Designing a minibinder against 3-methyl-2-oxobutanoate hydroxymethyltransferase

We began with a 79-residue minibinder that laid two helices and a short strand against bacterial 3-methyl-2-oxobutanoate hydroxymethyltransferase. Every structure and binding verdict here was computed, and none was measured.

The target sequence: MSKPIMVSSHVLATTAKEASFRLDYPLAFARSTRVIAFDDAAEAVVRRIADNPWGQAQFYTVSDTGVELFTLDGETRLMEAEIEHSDSIIFVATNGIKPDATWAVGKAAWERSIMTAGLLMLNEGDLESSTLAAIRPHCRILLVPADEDDLFQLLVAIRA

The starting design: GKLVKKKKDDGHDDDDDEELFEQVMESIAKLRKFKGSLSPYLIFINENPPYNDTDPEENDKLVEKNLKLYNRLRKEAKQ

A model of the two together, with the target as the first chain:
């Protein structure tokens, strides 16, 4: 399997496109989606994104071992029980990624045939080999680097 | 790219999810041109999880190769 490598080009971002997504996007295939932050910097992003009226997305942080997920309002959930009925899981991480937690969640998702996507946010830092190794095997598709707007656009596109 | 390579009646949602996420990630790449960003990026597609008899040494080699490319391109774009 070859992977695409893309070099960005200069283009203007559009606010009208974001508004169009909110108003005209159909819900024919709404995705029950678990968005999980795997470190503190990722948590900050996930908390800001969660402050939007999503219909099918739920947002969490994760214990160091991955056995537990924590809702953003502080409730503790068993990870395997929480993901059991989801259509997809979005991994949000930085160079601070918790590798044991990432492995545990990834394995549980793949065992259940849950679609996994990853957004690796570097916040002007270099991509570290340990970070990439910790997340890449667990995501069926991974974007590096990603930013907060990429998470927003992904959730809009999958009708979350 | 290939549109659909896994057509299954028992797994309609699985095929739709993979195709949808690939389309979304490609659209994100195009959207970056509209954002005016010159920063390079990588999209990895993984069909084989490491939880079975996946070869981790080949995975590590791939990761290292792409990491060097990404970091070099990023430094060049910052100049």
């Amino acid at each position: 399997m070859s992977k695409p490598i893309m070099v960005s080009s200069h283009v203007l971002a559009t606010t009208a496109k974001e508004a169009s997504f909110r108003l005209d996007y159909p819900l024919a295939f709404a995705r029950s989606t678990r968005v999980i932050a795997f470190d503190d910097a990722a948590e900050a992003v996930v908390r800001r994104i969660a402050d939007n009226p999503w219909g099918q997305a739920q947002f969490y942080t994760v214990s160091d071992t991955g056995v537990e997920l924590f809702t953003l309002d502080g409730e503790t959930r068993l990870m395997e029980a929480e993901i059991e009925h989801s259509d997809s899981i979005i991994f949000v991480a930085t160079n601070g990624i918790k590798p044991d937690a990432t492995w545990a969640v990834g394995k549980a998702a793949w065992e259940r045939s849950i679609m996994t996507a990853g957004l690796l946010m570097l916040n002007e830092g270099d991509l570290e080999s340990s970070t990439l190794a910790a997340i890449r095997p667990h995501c069926r598709i991974l974007l590096v680097p990603a930013d907060e707007d990429d998470l927003f656009q992904l959730l809009v596109a999958i009708r979350a | 790219g290939k549109l659909v390579k896994k057509k299954k009646d028992d797994g309609h949602d699985d095929d739709d999810d993979e195709e949808l996420f690939e389309q979304v990630m490609e659209s994100i790449a195009k959207l970056r041109k509209f954002k005016g960003s010159l920063s390079p990026y990588l999209i990895f597609i993984n069909e084989n999880p490491p939880y079975n008899d996946t070869d981790p040494e080949e995975n590590d080699k791939l990761v290292e190769k792409n990491l060097k490319l990404y970091n070099r391109l990023r430094k060049e774009a910052k100049q």

The binder's strand paired with a target strand, L42 and F44 making backbone hydrogen bonds to the target's V144 and L142. Its first helix set F21, V24, M25 and I28 against a largely hydrophobic surface including the target's I141, L143 and L154. Its second helix ran past the target's R136, L132 and L127, and a binder loop reached the target's W103 and W110. Each variant was compared with its parent, the best design up to that point.

Variant 1. With E to D at position 47 and Y to N at position 70, predicted affinity fell below the parent's. Y70, on the second helix, had rested on the target's L122, L127 and P145, while loop residue E47 only grazed the target. The variant had no reliable pose. Losing the aromatic ring was a plausible cause, but the mutations were not separated.

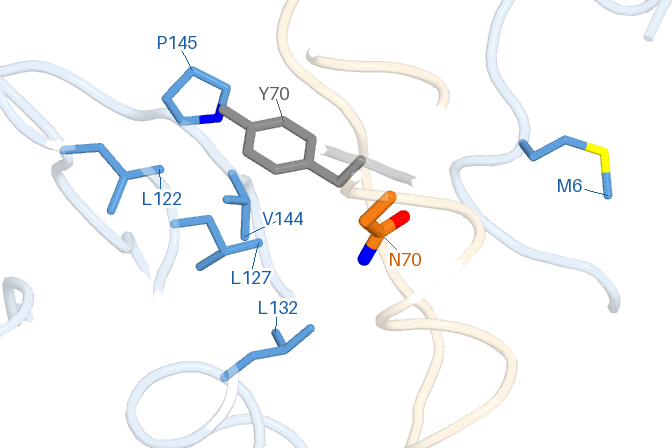
Y to N at position 70 near the target's L122, L127 and P145, with the old side chain gray, the new one orange and target residues blue. Dashes in these pictures mark polar contacts in a single prediction; a bond that most other predictions lack is treated as absent in the text.

Variant 2. For E to Q at position 22, the prediction was no real difference. E22, on the first helix, had leaned on the target's I141. Glutamine found no lasting contact and the binder shifted, so that contact seemed dispensable.

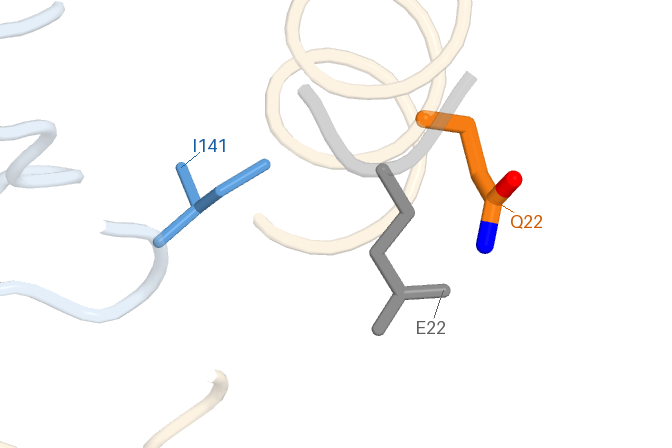
E to Q at position 22, beside the target's I141.

Variant 3. V to D at position 63 was computed to bind more tightly, and became the parent. Valine, on the second helix, had packed against the target's L132 and R136. Aspartate kept both contacts and formed a salt bridge with R136. Pairing that positive charge probably explained the gain, although the pose also moved.

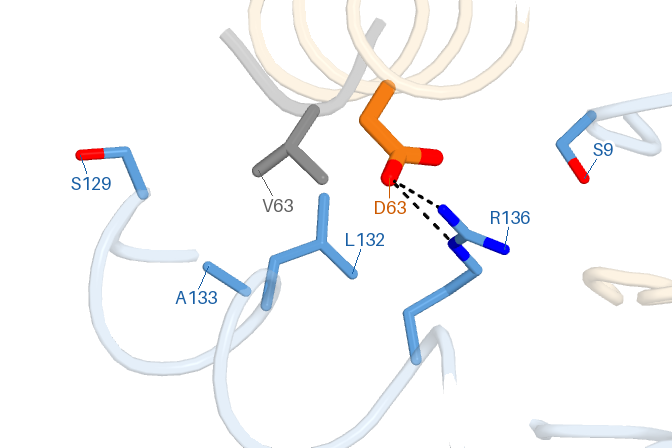
V to D at position 63, with the target's L132, A133 and R136.

Variant 4. I'd call P to K at position 49 neutral for predicted binding. The loop proline had touched the target's W110, and lysine made no stable contact. The binder's neighboring P50 moved from the target's W103 to W110, perhaps compensating.

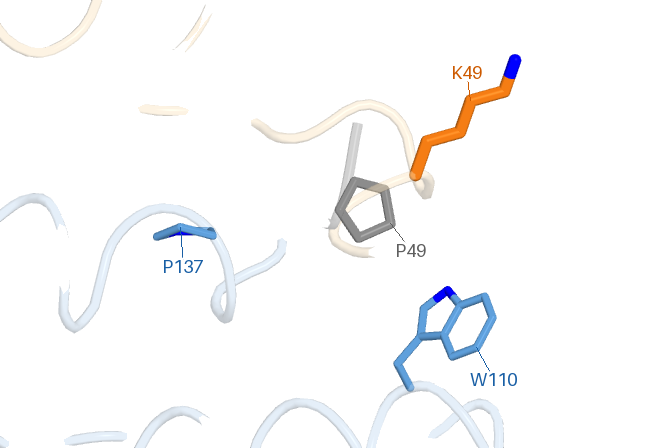
P to K at position 49, near the target's W110 and P137.

Variant 5. Following K to H at position 7 and P to M at position 50, the modelled complex was about equally stable. Neither residue at loop position 7 engaged the target steadily. P50 had contacted the target's W103 and P137, and methionine kept only P137, a loss apparently tolerated.

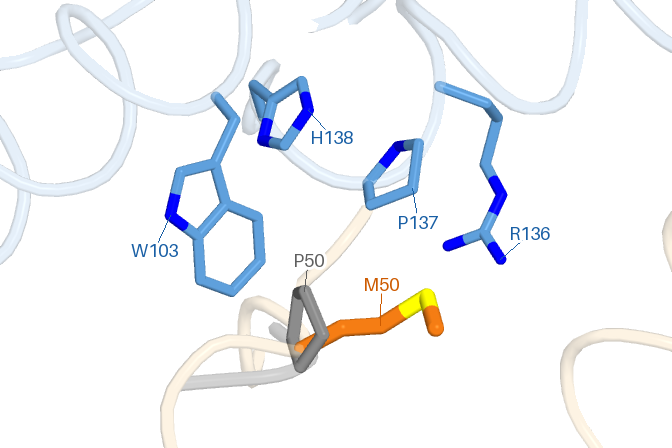
P to M at position 50, with the target's W103 and P137.

Variant 6. With N to D at position 71, the predicted grip neither tightened nor loosened. N71, on the second helix, had packed against the target's D126 and hydrogen-bonded to the backbone of its L127. Aspartate held neither contact, so the contacts alone did not explain the unchanged result.

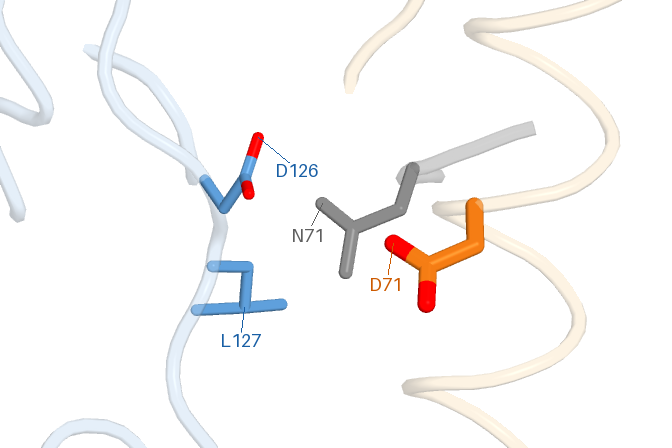
N to D at position 71, beside the target's D126 and L127.

Variant 7. After K to P at position 30 and R to L at position 74, predicted affinity dropped sharply, and no trustworthy pose emerged. R74, on the second helix, had made a salt bridge with the target's D126 and a hydrogen bond to its E124 backbone, neither possible for a leucine side chain. K30 had scarcely met the target, but proline could have disrupted the first helix. Either mutation might have been responsible.

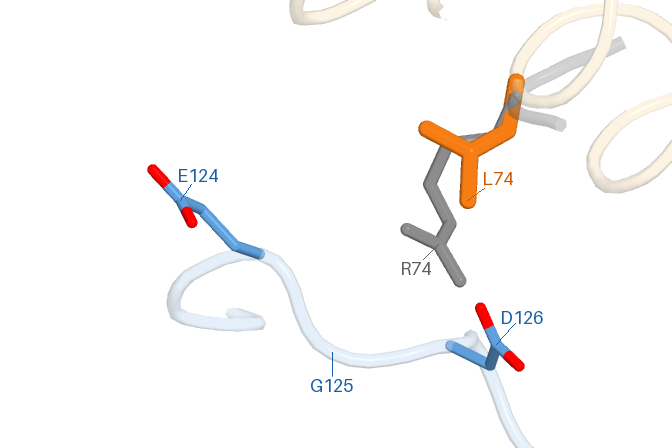
R to L at position 74, with the target's E124, G125 and D126.

Variant 8. For V to I at position 24 with P to K at position 50, the computed verdict was worse. V24, on the first helix, had touched the target's Y25, L154 and A157. In a shifted pose, isoleucine met A117, I141 and L154, and the binder's F21 lost A117 and L154. Lysine gave up the proline's contacts with the target's W103 and P137. Crowding at 24 or lost loop packing could each have contributed.

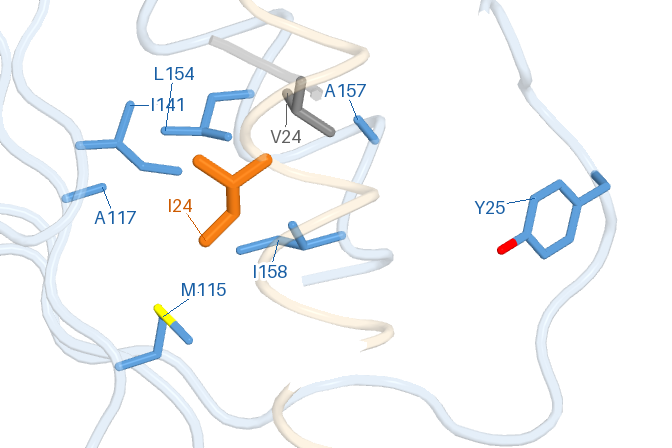
V to I at position 24, among the target's Y25, A117, I141, L154 and A157.

Variant 9. N to M at position 71 was computed to bind more weakly, with no dependable pose. Methionine could not reproduce asparagine's hydrogen bond to the target's L127. But aspartate had lost that bond without penalty, so I suspect that a longer, nonpolar side chain suited this spot poorly.

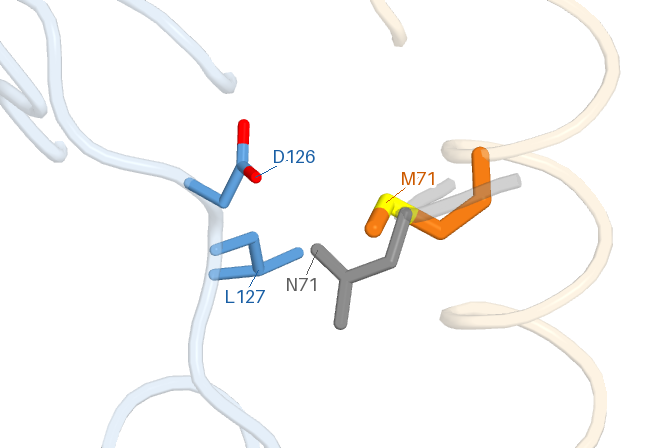
N to M at position 71, near the target's D126 and L127.

Variant 10. I'd call D to E at position 17 with L to M at position 67 a big winner for predicted binding, and both were carried forward. On the first helix, the longer acid traded a salt bridge with the target's R31 for one with R140, still touching M115. On the second, methionine kept leucine's contacts with the target's L127, E128 and S129 but lost L132. The binder also shifted, bringing its L20 against the target's R31, D87 and M115. Neither mutation could be credited alone.

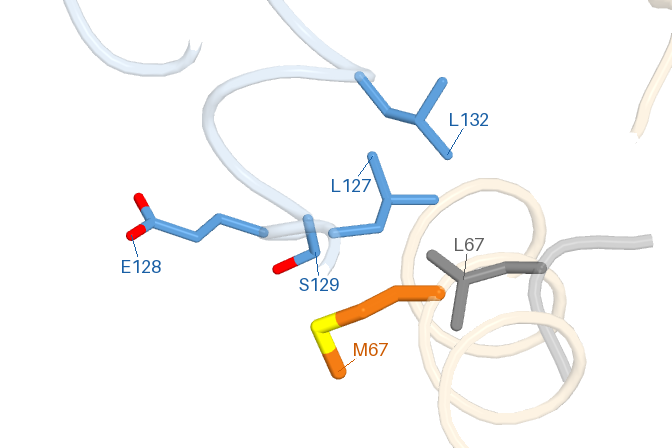
L to M at position 67, with the target's L127, E128, S129 and L132.

Variant 11. Following E to A at position 19 and I to L at position 28, both on the first helix, the complex was predicted to be about as stable as before. E19 had only brushed the target's R31, and alanine made no lasting contact. Leucine packed on the target's I141 and L143, as isoleucine had in the parent, consistent with a conservative swap.

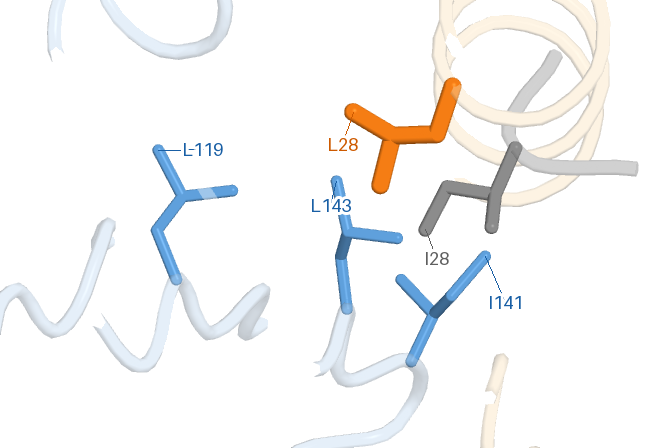
I to L at position 28, beside the target's I141 and L143.

Variant 12. With H to Y at position 12, the modelled grip stayed about the same. Both rings at this loop position merely skimmed the target's D87, so the larger one seemed to add little.

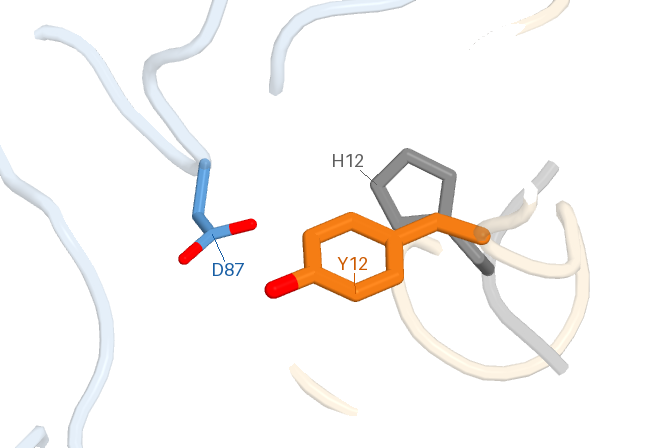
H to Y at position 12 near the target's D87, with the old binder laid onto the new pose.

Variant 13. With D to L at position 14 and I to R at position 28, predicted affinity improved, and this became the parent. Both sat on the first helix. D14 had had no regular partner, whereas leucine packed against the target's S113, M115 and R140. Arginine left isoleucine's hydrophobic partners, the target's I141 and L143, to form salt bridges with D149 and D150 and lean on Q153. The binder's F21 also regained the target's M115 and A117. New packing and charge pairing were both plausible contributors.

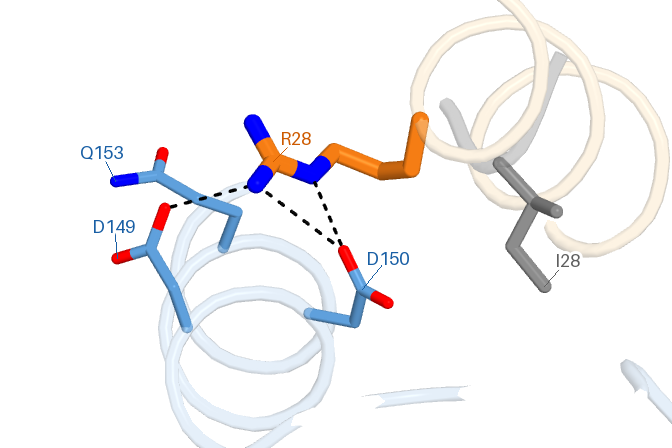
I to R at position 28 with the target's D149, D150 and Q153, the old binder laid onto the new pose.

Variant 14. For L to V at position 42 with N to M at position 46, the prediction was much worse. Valine preserved the strand's backbone bond to the target's V144. Just beyond the strand, N46 had touched the target's W110 and hydrogen-bonded to the backbone of R136 and C139. Methionine packed on R136 and P137 and kept the main-chain bond to R140, but lost those side-chain hydrogen bonds.

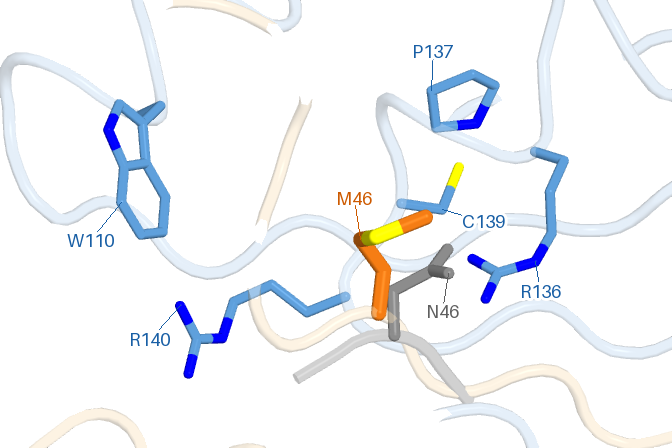
N to M at position 46, among the target's W110, R136, P137, C139 and R140.

Variant 15. I to V at position 43 with N to M at position 46 was computed to bind far more weakly. On the strand, the shorter valine kept the target's I141 but lost L143. Methionine again lacked asparagine's side-chain hydrogen bonds. Two large losses sharing this mutation pointed toward N46, though it was never changed alone.

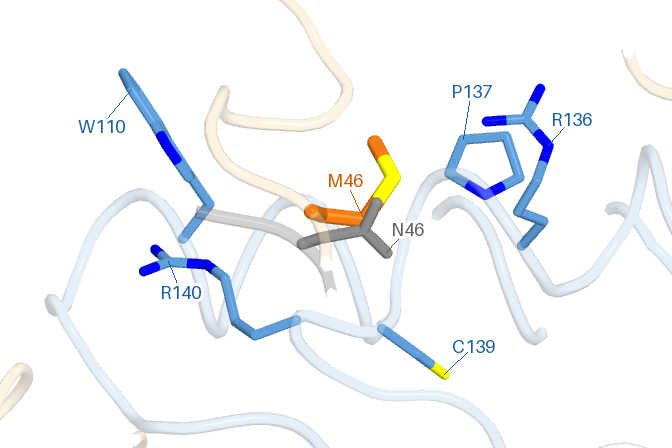
N to M at position 46 in this variant, with the target's W110, R136, P137, C139 and R140.

Variant 16. I'd call V to T at position 24 with N to H at position 59 a draw for predicted binding. Threonine, shaped like valine, still packed on the target's L154 and A157. Histidine, on the second helix, kept asparagine's hydrogen bond to the target's R136. Each appeared to do its predecessor's job.

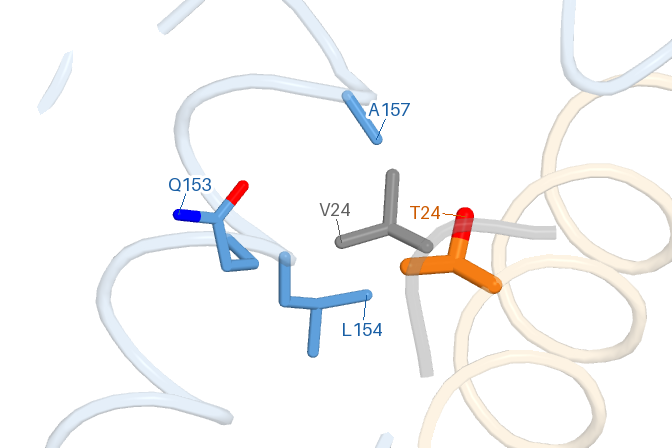
V to T at position 24, beside the target's Q153, L154 and A157.

Variant 17. Following P to G at position 40, the modelled complex was less stable. Both residues only grazed the target's P145, but the pose shifted, and the binder's N46 lost the target's W110 and its bond to C139. Proline may have stiffened the loop leading into the strand, where glycine would allow more motion.

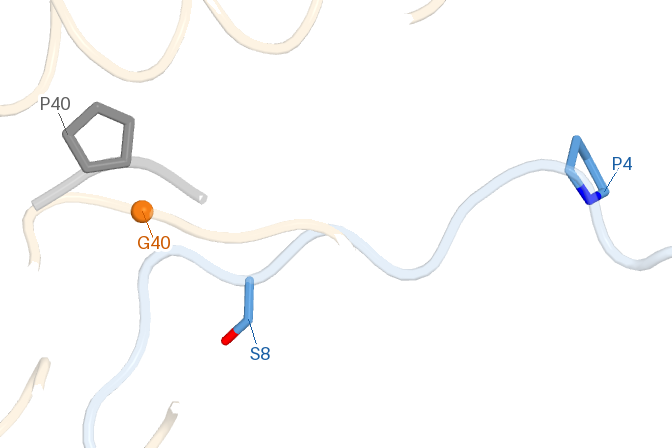
P to G at position 40, near the target's P4 and S8.

Variant 18. With Y to S at position 41, the predicted grip loosened greatly. In the parent, this loop tyrosine had lain only lightly against the target's L143, V144 and P145, and serine packed on L143. The binder shifted, putting its E17 near the target's like-charged D87. Direct contacts hardly explained so large a loss; the ring may have supported the binder's own shape.

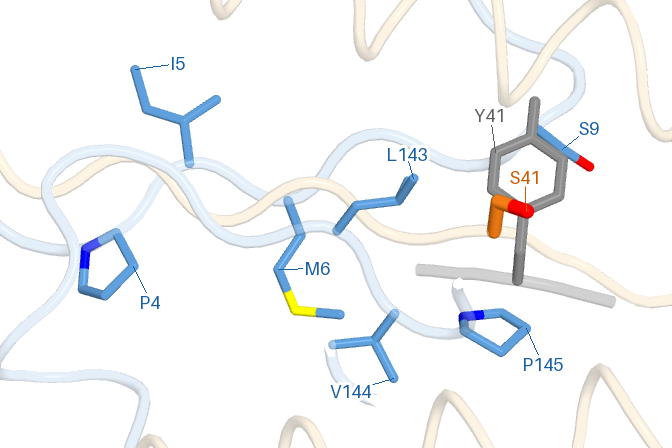
Y to S at position 41, with the target's L143, V144 and P145.

The best design overall was variant 13, predicted to bind far better than the start, with a confidently modelled interface. It carried L14, E17, R28, D63 and M67, and its E17 paired with the target's R31.

The final design: GKLVKKKKDDGHDLDDEEELFEQVMESRAKLRKFKGSLSPYLIFINENPPYNDTDPEENDKLDEKNMKLYNRLRKEAKQ

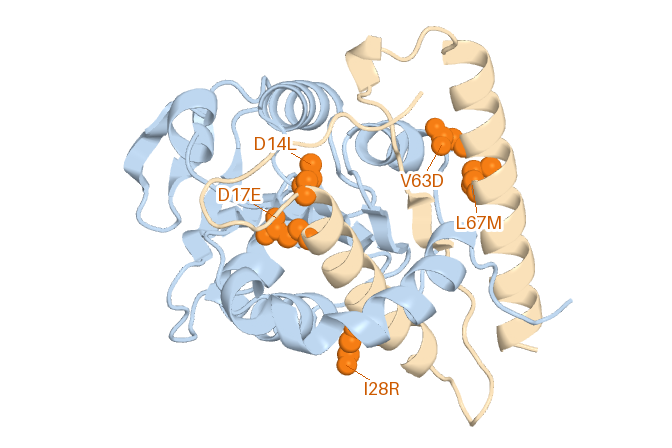
The final complex, with the target pale blue, the binder pale orange and side chains that differ from the start as orange spheres.

So what did this target want? The predictions favored a binder strand paired with the target's L142 and V144, with hydrophobic I43, F44, F21 and M25 covering the surrounding surface. They favored an acid at binder position 63, facing the target's R136, the only gain traced to a single mutation. In pairs, they favored glutamate at 17 with methionine at 67, and leucine at 14, by the target's M115, with arginine at 28, by its D149 and D150.

The predictions also argued against glycine at binder position 40, serine at 41 and methionine at 71. Less certainly, since the mutations came in pairs, they favored keeping a hydrogen-bonding asparagine at 46, an aromatic ring at 70, an arginine at 74 facing the target's D126, and a valine-sized residue at 24, while avoiding proline within the first helix.